Side-chain changes in a nanobody modelled against a viral glutaredoxin

The target was a glutaredoxin from an unclassified member of the Straboviridae, and the sequence used may represent one domain of the protein.

Target sequence: MFTVYGYEPSVYNCPPCNNSKRLLDAQQQEYDFVSVAKTKDATGAPVLDESVVGKLESLLGTRRMTMPQIFHNGKHVGGFDQLRDYVRTIK

Starting nanobody (VHH) sequence: QVQLVESGGGLVQAGGSLRLSCAASGSIDSINIMGWYRQAPGKQRELVAAISVDGTPNYADSVKGRFTISRDNAKNTVYLQMNSLKPGDTAVYYCNLKDVGSLLGSDYWGQGTQVTVSS

Folding the sequences together gives this model.
């Protein structure tokens, strides 16, 4: 079971987030998608959902991270590049 | 570390035009929003226009149809074309870069450039 933390496309266009979902779909893997923002401000910048960001900070020990952040069965995989390598190991 | 350098401000007659430029340098995340804010004396700083790296602009209602924001991603430079200027556009204009590729929520600001519109 994968969990993909990233930006919901209606809030902010995040190509590596979208690529991660597309890769998991192509690999027929189940995943939950969790957006770190549910709205955007007048500049178009995502307004961070602090409950989600707080959970990520708890899991990773830092807020110094980029999107996406991907987990498989609770194990931290990383971003899109790491996911692409990772899915080869589970086949 | 991001440094922003504005240029193009000045004094102009009402109805006139100015073009502001802001060049960003340093460690710039590939996912960012650049924009312009302004602050008149005794007023709060307000958004004028912003543009994401994909070219999607957002404008304050007070400037729609008169101002155009654009960016050159190869130069990390944002531009604000200001047409049909009014005395109410008089303010210090600040360049802003928002780093949206990190959850630190980092904002970077320029020193500001004065725009004065005389009647």
């Amino acid at each position: 079971m994968f969990t993909v933390y990233g930006y919901e496309p209606s809030v902010y266009n995040c190509p590596p987030c979208n690529n991660s979902k597309r890769l998991l779909d192509a690999q027929q893997q189940e995943y939950d998608f969790v957006s770190v923002a549910k709205t955007k401000d007048a500049t178009g910048a995502p307004v961070l959902d602090e409950s989600v960001v707080g959970k990520l900070e708890s899991l990773l020990g830092t807020r110094r991270m980029t999107m996406p952040q991907i987990f498989h069965n609770g194990k931290h995989v990383g971003g899109f590049d790491q996911l692409r390598d990772y899915v080869r190991t589970i086949k | 570390q991001v440094q922003l350098v504005e240029s193009g401000g000045g004094l102009v007659q009402a109805g006139g035009s100015l073009r502001l430029s802001c060049a960003a340098s340093g460690s710039i995340d590939s996912i960012n929003i650049m924009g312009w804010y302004r602050q008149a004396p005794g007023k709060q700083r307000e958004l004028v226009a912003a543009i994401s790296v994909d070219g999607t602009p957002n404008y304050a209602d007070s400037v729609k149809g008169r101002f155009t924001i654009s960016r050159d991603n190869a130069k990390n430079t944002v531009y604000l074309q200001m047409n049909s200027l009014k005395p109410g556009d008089t303010a210090v204009y600040y360049c802003n870069l928002k780093d949206v590729g990190s959850l630190l929520g980092s904002d970077y600001w320029g020193q500001g450039t004065q725009v004065t519109v005389s009647s």

The site comprised the target's Y7, its stretch from Y12 to P16, the segment from K40 to L48, V53 in a helix, and the loop from R63 to M67. Numbering was sequential along each chain, with no antibody scheme applied. All structures and changes in binding described here were predicted; none was measured. Each variant carried mutations in the nanobody and was compared with the working design, meaning the best one up to that point.

The first variant changed A to Y at position 50, in CDR2, and was less likely to bind, by the model. The small alanine had rested against the target's T43. With tyrosine, the complex could not be placed reliably, so there were no new contacts to interpret. The starting sequence remained the working design.

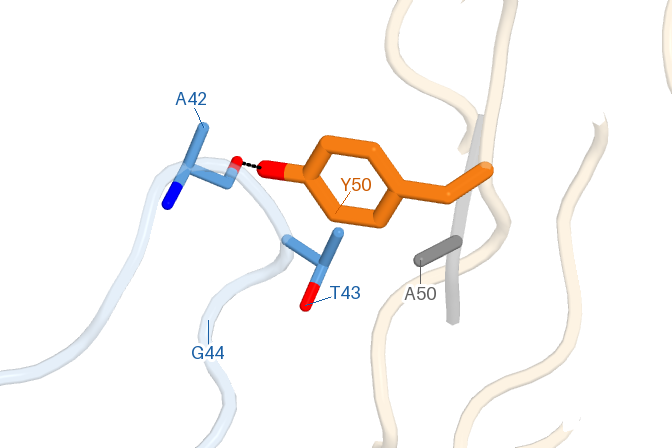
A to Y at position 50 near the target's A42, T43 and G44, with the old side chain gray, the new one orange and target residues blue. Here and below, any dashes link polar atoms that lie close in one sampled model; some don't hold up in repeat predictions, and the text doesn't count them.

Changing I to M at position 31, in CDR1, gave a large predicted gain. Isoleucine had contacted only the target's Y12, whereas methionine kept that contact and added C14. Its longer, unbranched and flexible side chain probably reached a nonpolar surface that isoleucine could not. M31 entered the working design.

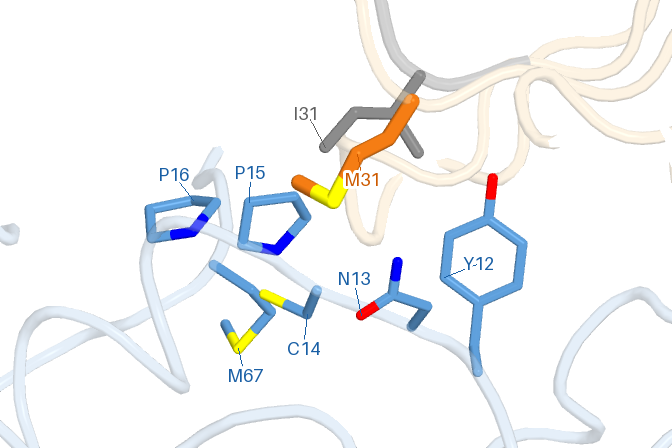
I to M at position 31, shown with the target's Y12 to P16 and M67.

A to Y at position 50 was then tried alongside the nanobody's M31, and the modelled interface deteriorated sharply. Alanine's contact with the target's T43 again gave way to an uncertain arrangement of the two proteins. Methionine was evidently not enough to make the tyrosine acceptable, and A50 stayed.

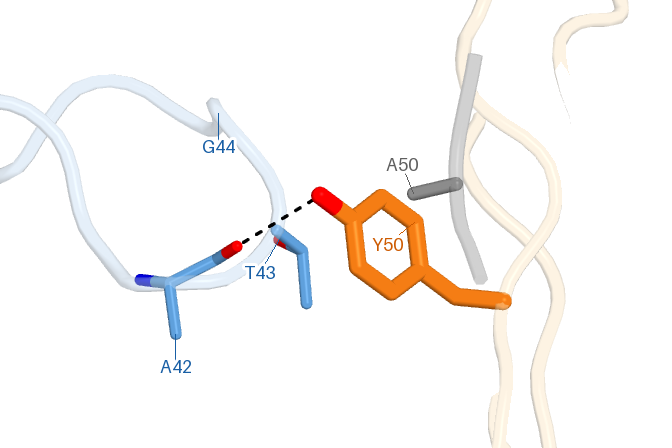
A to Y at position 50 beside the target's A42, T43 and G44.

With L to D at position 104, in CDR3, predicted binding was essentially unchanged. Leucine had lain against the target's R63 and R64. Aspartate touched only R64 but formed a salt bridge with it, and the nanobody's S102 gained a hydrogen bond to the backbone of target M65. The new polar interactions may simply have offset the lost packing and the cost of stripping water from a charge. Leucine was retained.

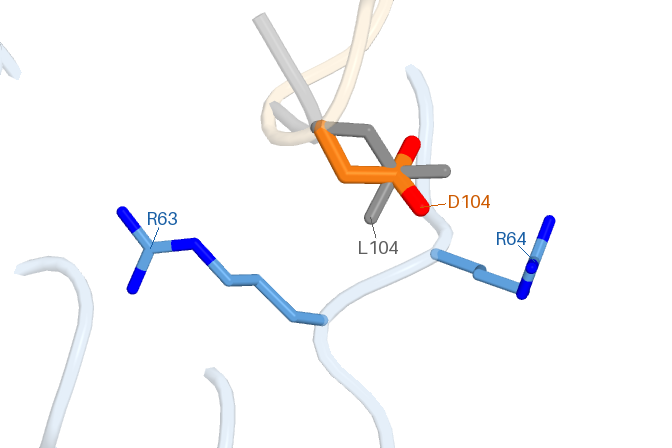
L to D at position 104 with the target's R63 and R64.

The variant with L to F at position 103, also in CDR3, was less likely to bind in the model. Leucine had sat among the target's L48, V53, M65 and M67, with hydrogen bonds to R63 and M65. Phenylalanine extended the packing to target V36, L56 and R63, but the backbone-to-backbone bond with M65 disappeared, and the nanobody's L104 lost touch with R63. The ring may have fitted this hydrophobic pocket only by displacing the loop. It was not kept.

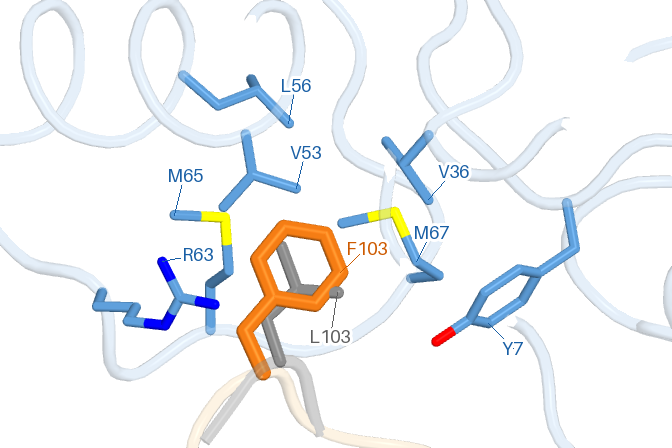
L to F at position 103 among the target's V36, V53, L56, R63, M65 and M67.

Two mutations together, M to S at position 31 and N to S at position 58 in CDR2, produced a large predicted loss. S31 still touched the target's Y12 but no longer reached C14. N58 had both contacted target T43 and hydrogen-bonded to its backbone, whereas S58 bonded to the backbone of A42 instead. Either shortened side chain could have been responsible, and both mutations were dropped.

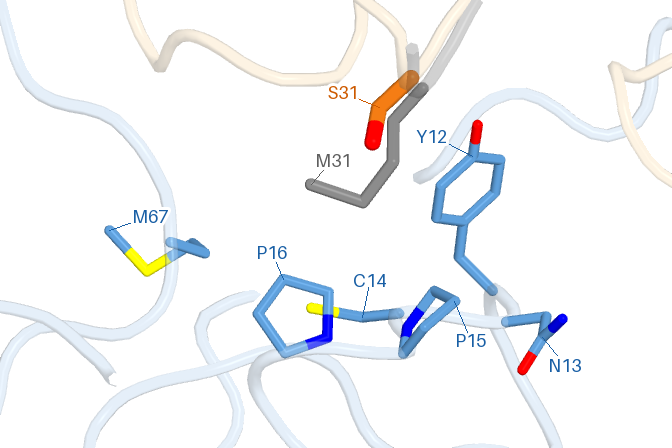
M to S at position 31, drawn with the target's Y12 to P16 and M67.

After I to F at position 33, in CDR1, the modelled interface was much poorer. Isoleucine had fitted against the target's Y12, T43, G44 and A45, and phenylalanine kept all of these while adding P46. The contacts therefore did not explain the loss, although a rigid ring might have crowded this junction between two target segments. I33 was retained.

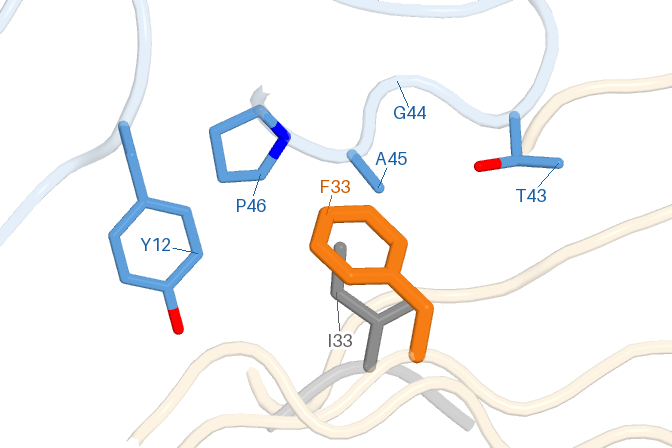
I to F at position 33 with the target's Y12 and T43 to P46.

Mutating N to K at position 32, in CDR1, made binding far less likely, by the model. Asparagine had hydrogen-bonded to the target's Y12 through its backbone, and the lysine variant yielded no dependable structure of the complex. Lysine offers the same backbone groups, so the asparagine side chain may have mattered indirectly, by shaping the loop. It stayed in place.

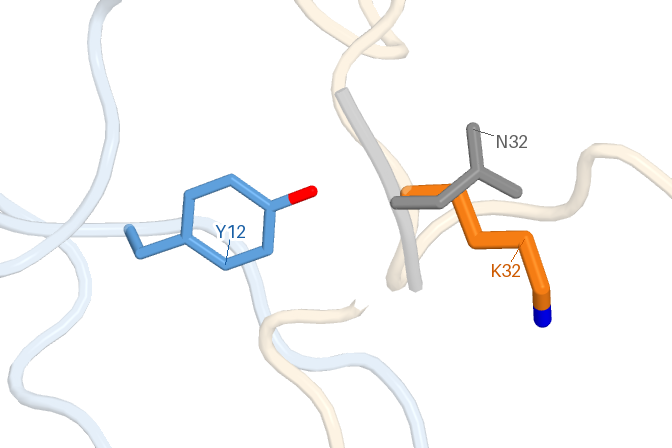
N to K at position 32 next to the target's Y12.

A predicted loss followed M to T at position 31. Threonine contacted the target's Y12 but not C14, and the nanobody's I33 also lost its contact with Y12. Isoleucine, serine and threonine had now all fallen short of C14, which supported the inference that methionine's reach was useful. The working design kept M31.

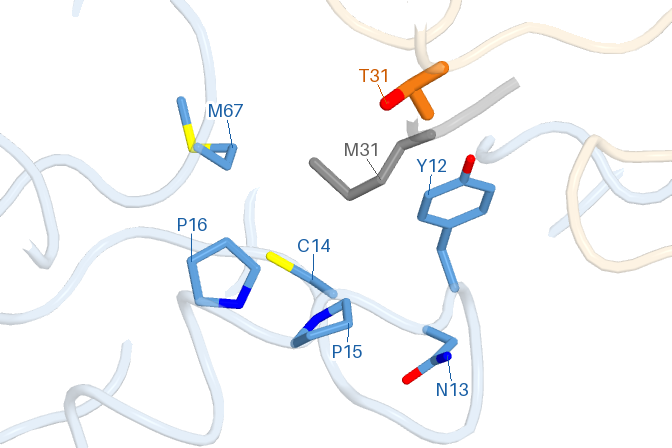
M to T at position 31 alongside the target's Y12 to P16 and M67.

The modelled interface deteriorated with K to Y at position 98, in CDR3. In this comparison both side chains lay against the target's A45, but with tyrosine the nanobody's I33 no longer touched target T43. The ring apparently offered no new partner and may have disturbed nearby packing that the flexible lysine allowed. The mutation was discarded.

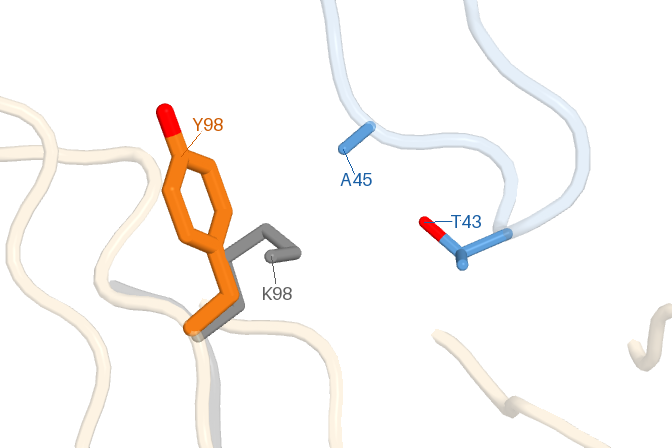
K to Y at position 98 with the target's T43 and A45.

Changing A to L at position 50 brought a large predicted loss. In place of alanine's contact with the target's T43, the model found no well-defined binding mode. Leucine and tyrosine had both been unfavorable, suggesting that the surrounding nanobody, as it then stood, accommodated extra bulk poorly. Alanine remained.

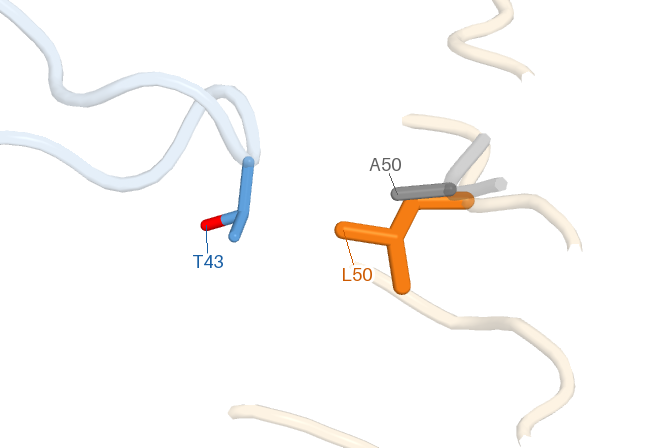
L in place of A at position 50, next to the target's T43.

S to A at position 102, in CDR3, left the modelled interface about as good as before. Serine had only grazed the target's M65, and alanine made similarly faint contact with M65 and T66. The hydroxyl thus seemed to contribute little in this design. With no gain, serine was kept.

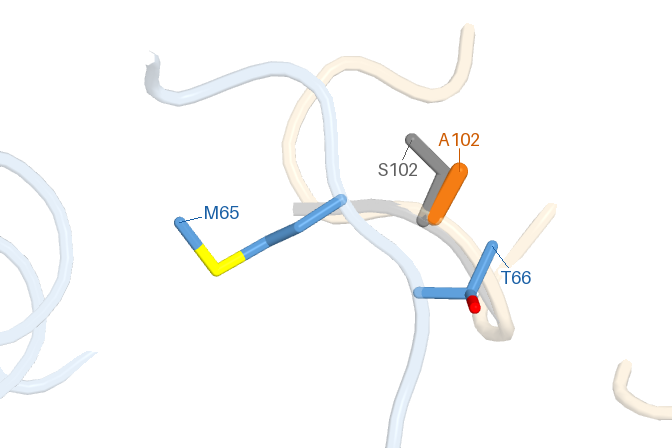
S to A at position 102 near the target's M65 and T66.

A variant combining A to Y at position 50 with L to I at position 103 was much less likely to bind, according to the model. The old residues had contacted target T43 and the pocket around target M65, respectively, but neither replacement could be positioned with confidence. This resembled the earlier results with tyrosine and said little about isoleucine. The pair was not adopted.

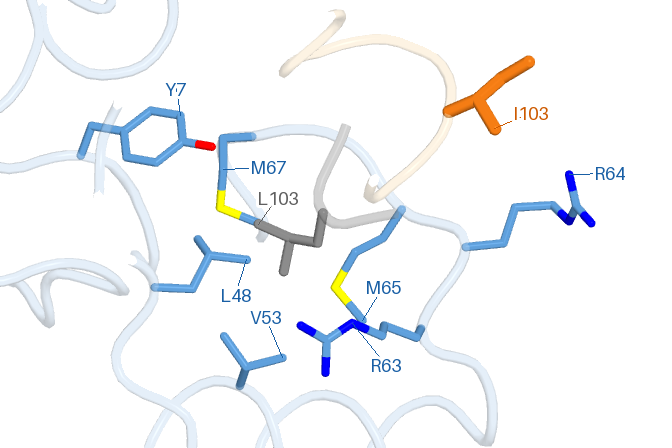
L to I at position 103, with the variant superimposed on the earlier design's pose, among the target's L48, V53, R63, M65 and M67.

On its own, L to I at position 103 gave a predicted gain. Isoleucine preserved leucine's contacts with the target's L48, V53, M65 and M67 and the backbone pairing with M65, while the hydrogen bond to R63 was replaced by packing. As the two side chains are equal in size, branching nearer the backbone probably suited the pocket's shape better. The result also pointed to tyrosine as the liability in the preceding pair. I103 joined the working design.

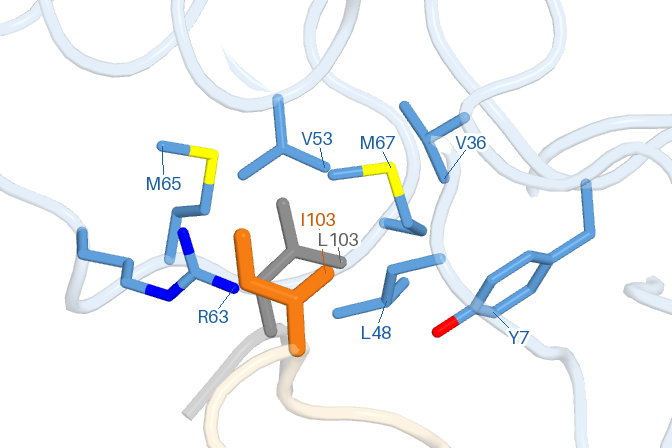
L to I at position 103 surrounded by the target's L48, V53, R63, M65 and M67.

When A to Y at position 50 was paired with P to A at position 57, both in CDR2, the modelled interface improved. Tyrosine covered the target's T43 and G44, where alanine had touched only T43. Position 57 made no lasting target contact with either residue. Elsewhere, the nanobody's M31 reached target P15, its framework Y37 met T43, and its D54 hydrogen-bonded to N13. The nanobody's I33 lost contact with T43 and A45, and its L47 with A42.

This sequence differed from the earlier Y50 and I103 variant only at position 57, so replacing proline was what made tyrosine tolerable, perhaps by freeing the CDR2 backbone to adjust. A57 was never tested without Y50, leaving the tyrosine's own contribution unknown. Both mutations were carried forward.

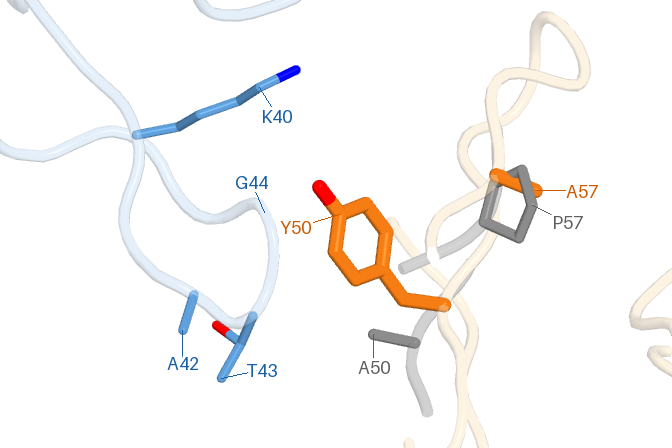
A to Y at position 50 and P to A at position 57, with the target's K40, A42, T43 and G44.

Introducing V to M at position 100 and S to I at position 102, both in CDR3, caused a large predicted loss. Valine had contacted the target's Y12 and P46 and bonded through its backbone to Y7, while serine in this design bonded to the backbone of target M65. The variant had no trustworthy docked structure. Either larger side chain might have disrupted the close approach of CDR3, and neither was kept.

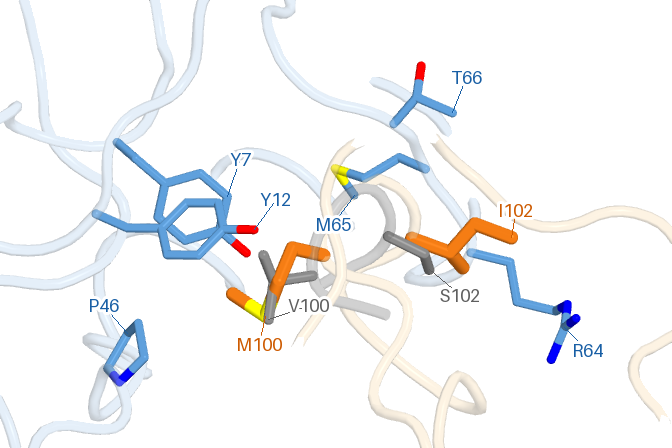
V to M at position 100 and S to I at position 102, with the target's Y7, Y12, P46, M65 and T66.

S to Y at position 52, in CDR2, made no appreciable difference to predicted binding. Serine had just brushed the target's Y12, whereas tyrosine lay against Y12 and G44 and hydrogen-bonded to the G44 backbone. However, the nanobody's I33 gave up those same two residues while regaining A45, and its D54 lost the bond to target N13. The ring seemed to take over contacts more than add them, so serine stayed.

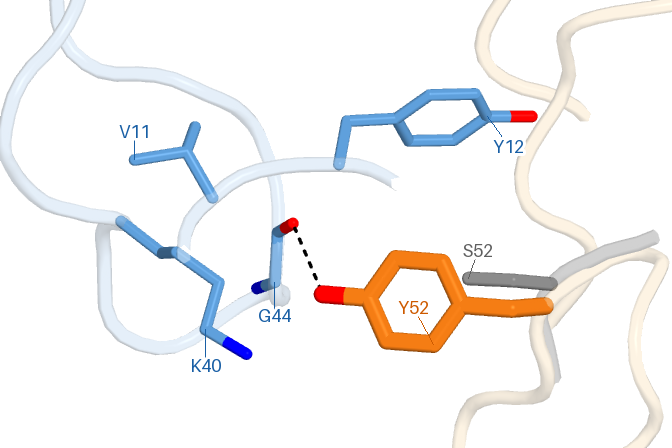
S to Y at position 52 with the target's V11, Y12, K40 and G44.

With I to V at position 103, the nanobody was less likely to bind, by the model. Valine maintained the backbone pairing with the target's M65 and touched M65 and R63, but lost isoleucine's contacts with L48, V53 and M67. The nanobody's M31 also slipped away from target P15. Being one carbon smaller, valine probably left the pocket underfilled, and isoleucine was retained.

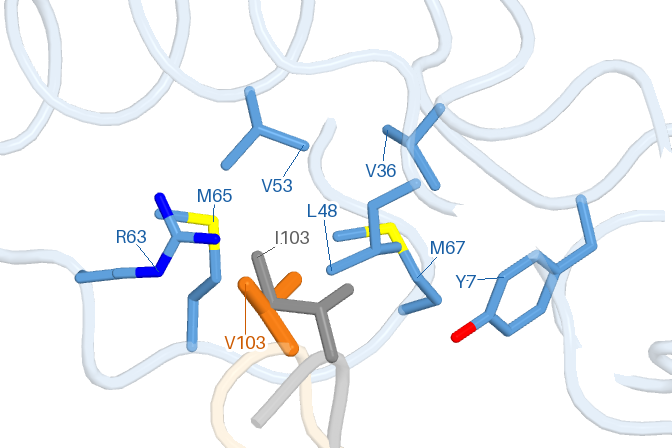
I to V at position 103 among the target's L48, V53, R63, M65 and M67.

The best design overall carried M31, Y50, A57 and I103. Its interface was modelled with confidence, and it showed a large predicted gain over the starting nanobody.

Final nanobody sequence: QVQLVESGGGLVQAGGSLRLSCAASGSIDSMNIMGWYRQAPGKQRELVAYISVDGTANYADSVKGRFTISRDNAKNTVYLQMNSLKPGDTAVYYCNLKDVGSILGSDYWGQGTQVTVSS

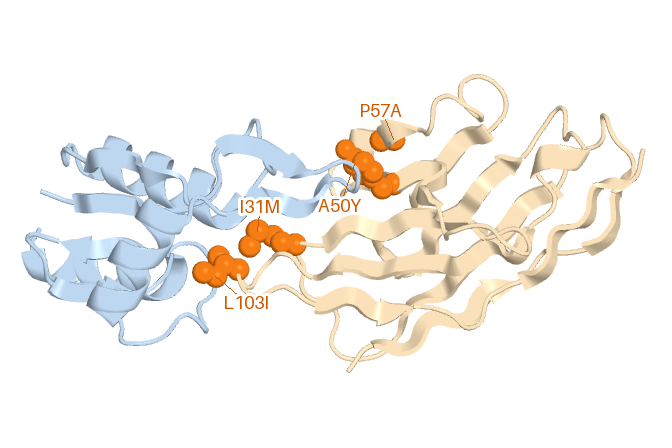
The whole final complex, with the target pale blue, the nanobody pale orange and side chains that differ from the start as orange spheres.

Against this target, the predictions favored a long, flexible, nonpolar side chain at nanobody position 31, where methionine finally spanned the target's Y12, C14, P15 and P16. At position 103 they favored a medium-sized aliphatic residue, best of all isoleucine, filling the pocket of target L48, V53, M65 and M67. Backbone hydrogen bonds supported this packing, from nanobody N32 to target Y12, V100 to Y7, G101 to M67 and I103 to M65. The target's T43 and G44 accepted tyrosine at position 50, but only when alanine replaced proline at 57.

The mutations at positions 52 and 104, and alanine at 102, were neutral in the model. The predictions argued against short residues at 31, lysine at 32, aromatic rings at 33, 98 and 103, valine at 103, bulk at 50 while P57 remained, and enlarging 100 and 102 together. Overall, they favored side chains that fitted the surface while preserving the backbone bonds, and added contacts alone were no guarantee of a gain.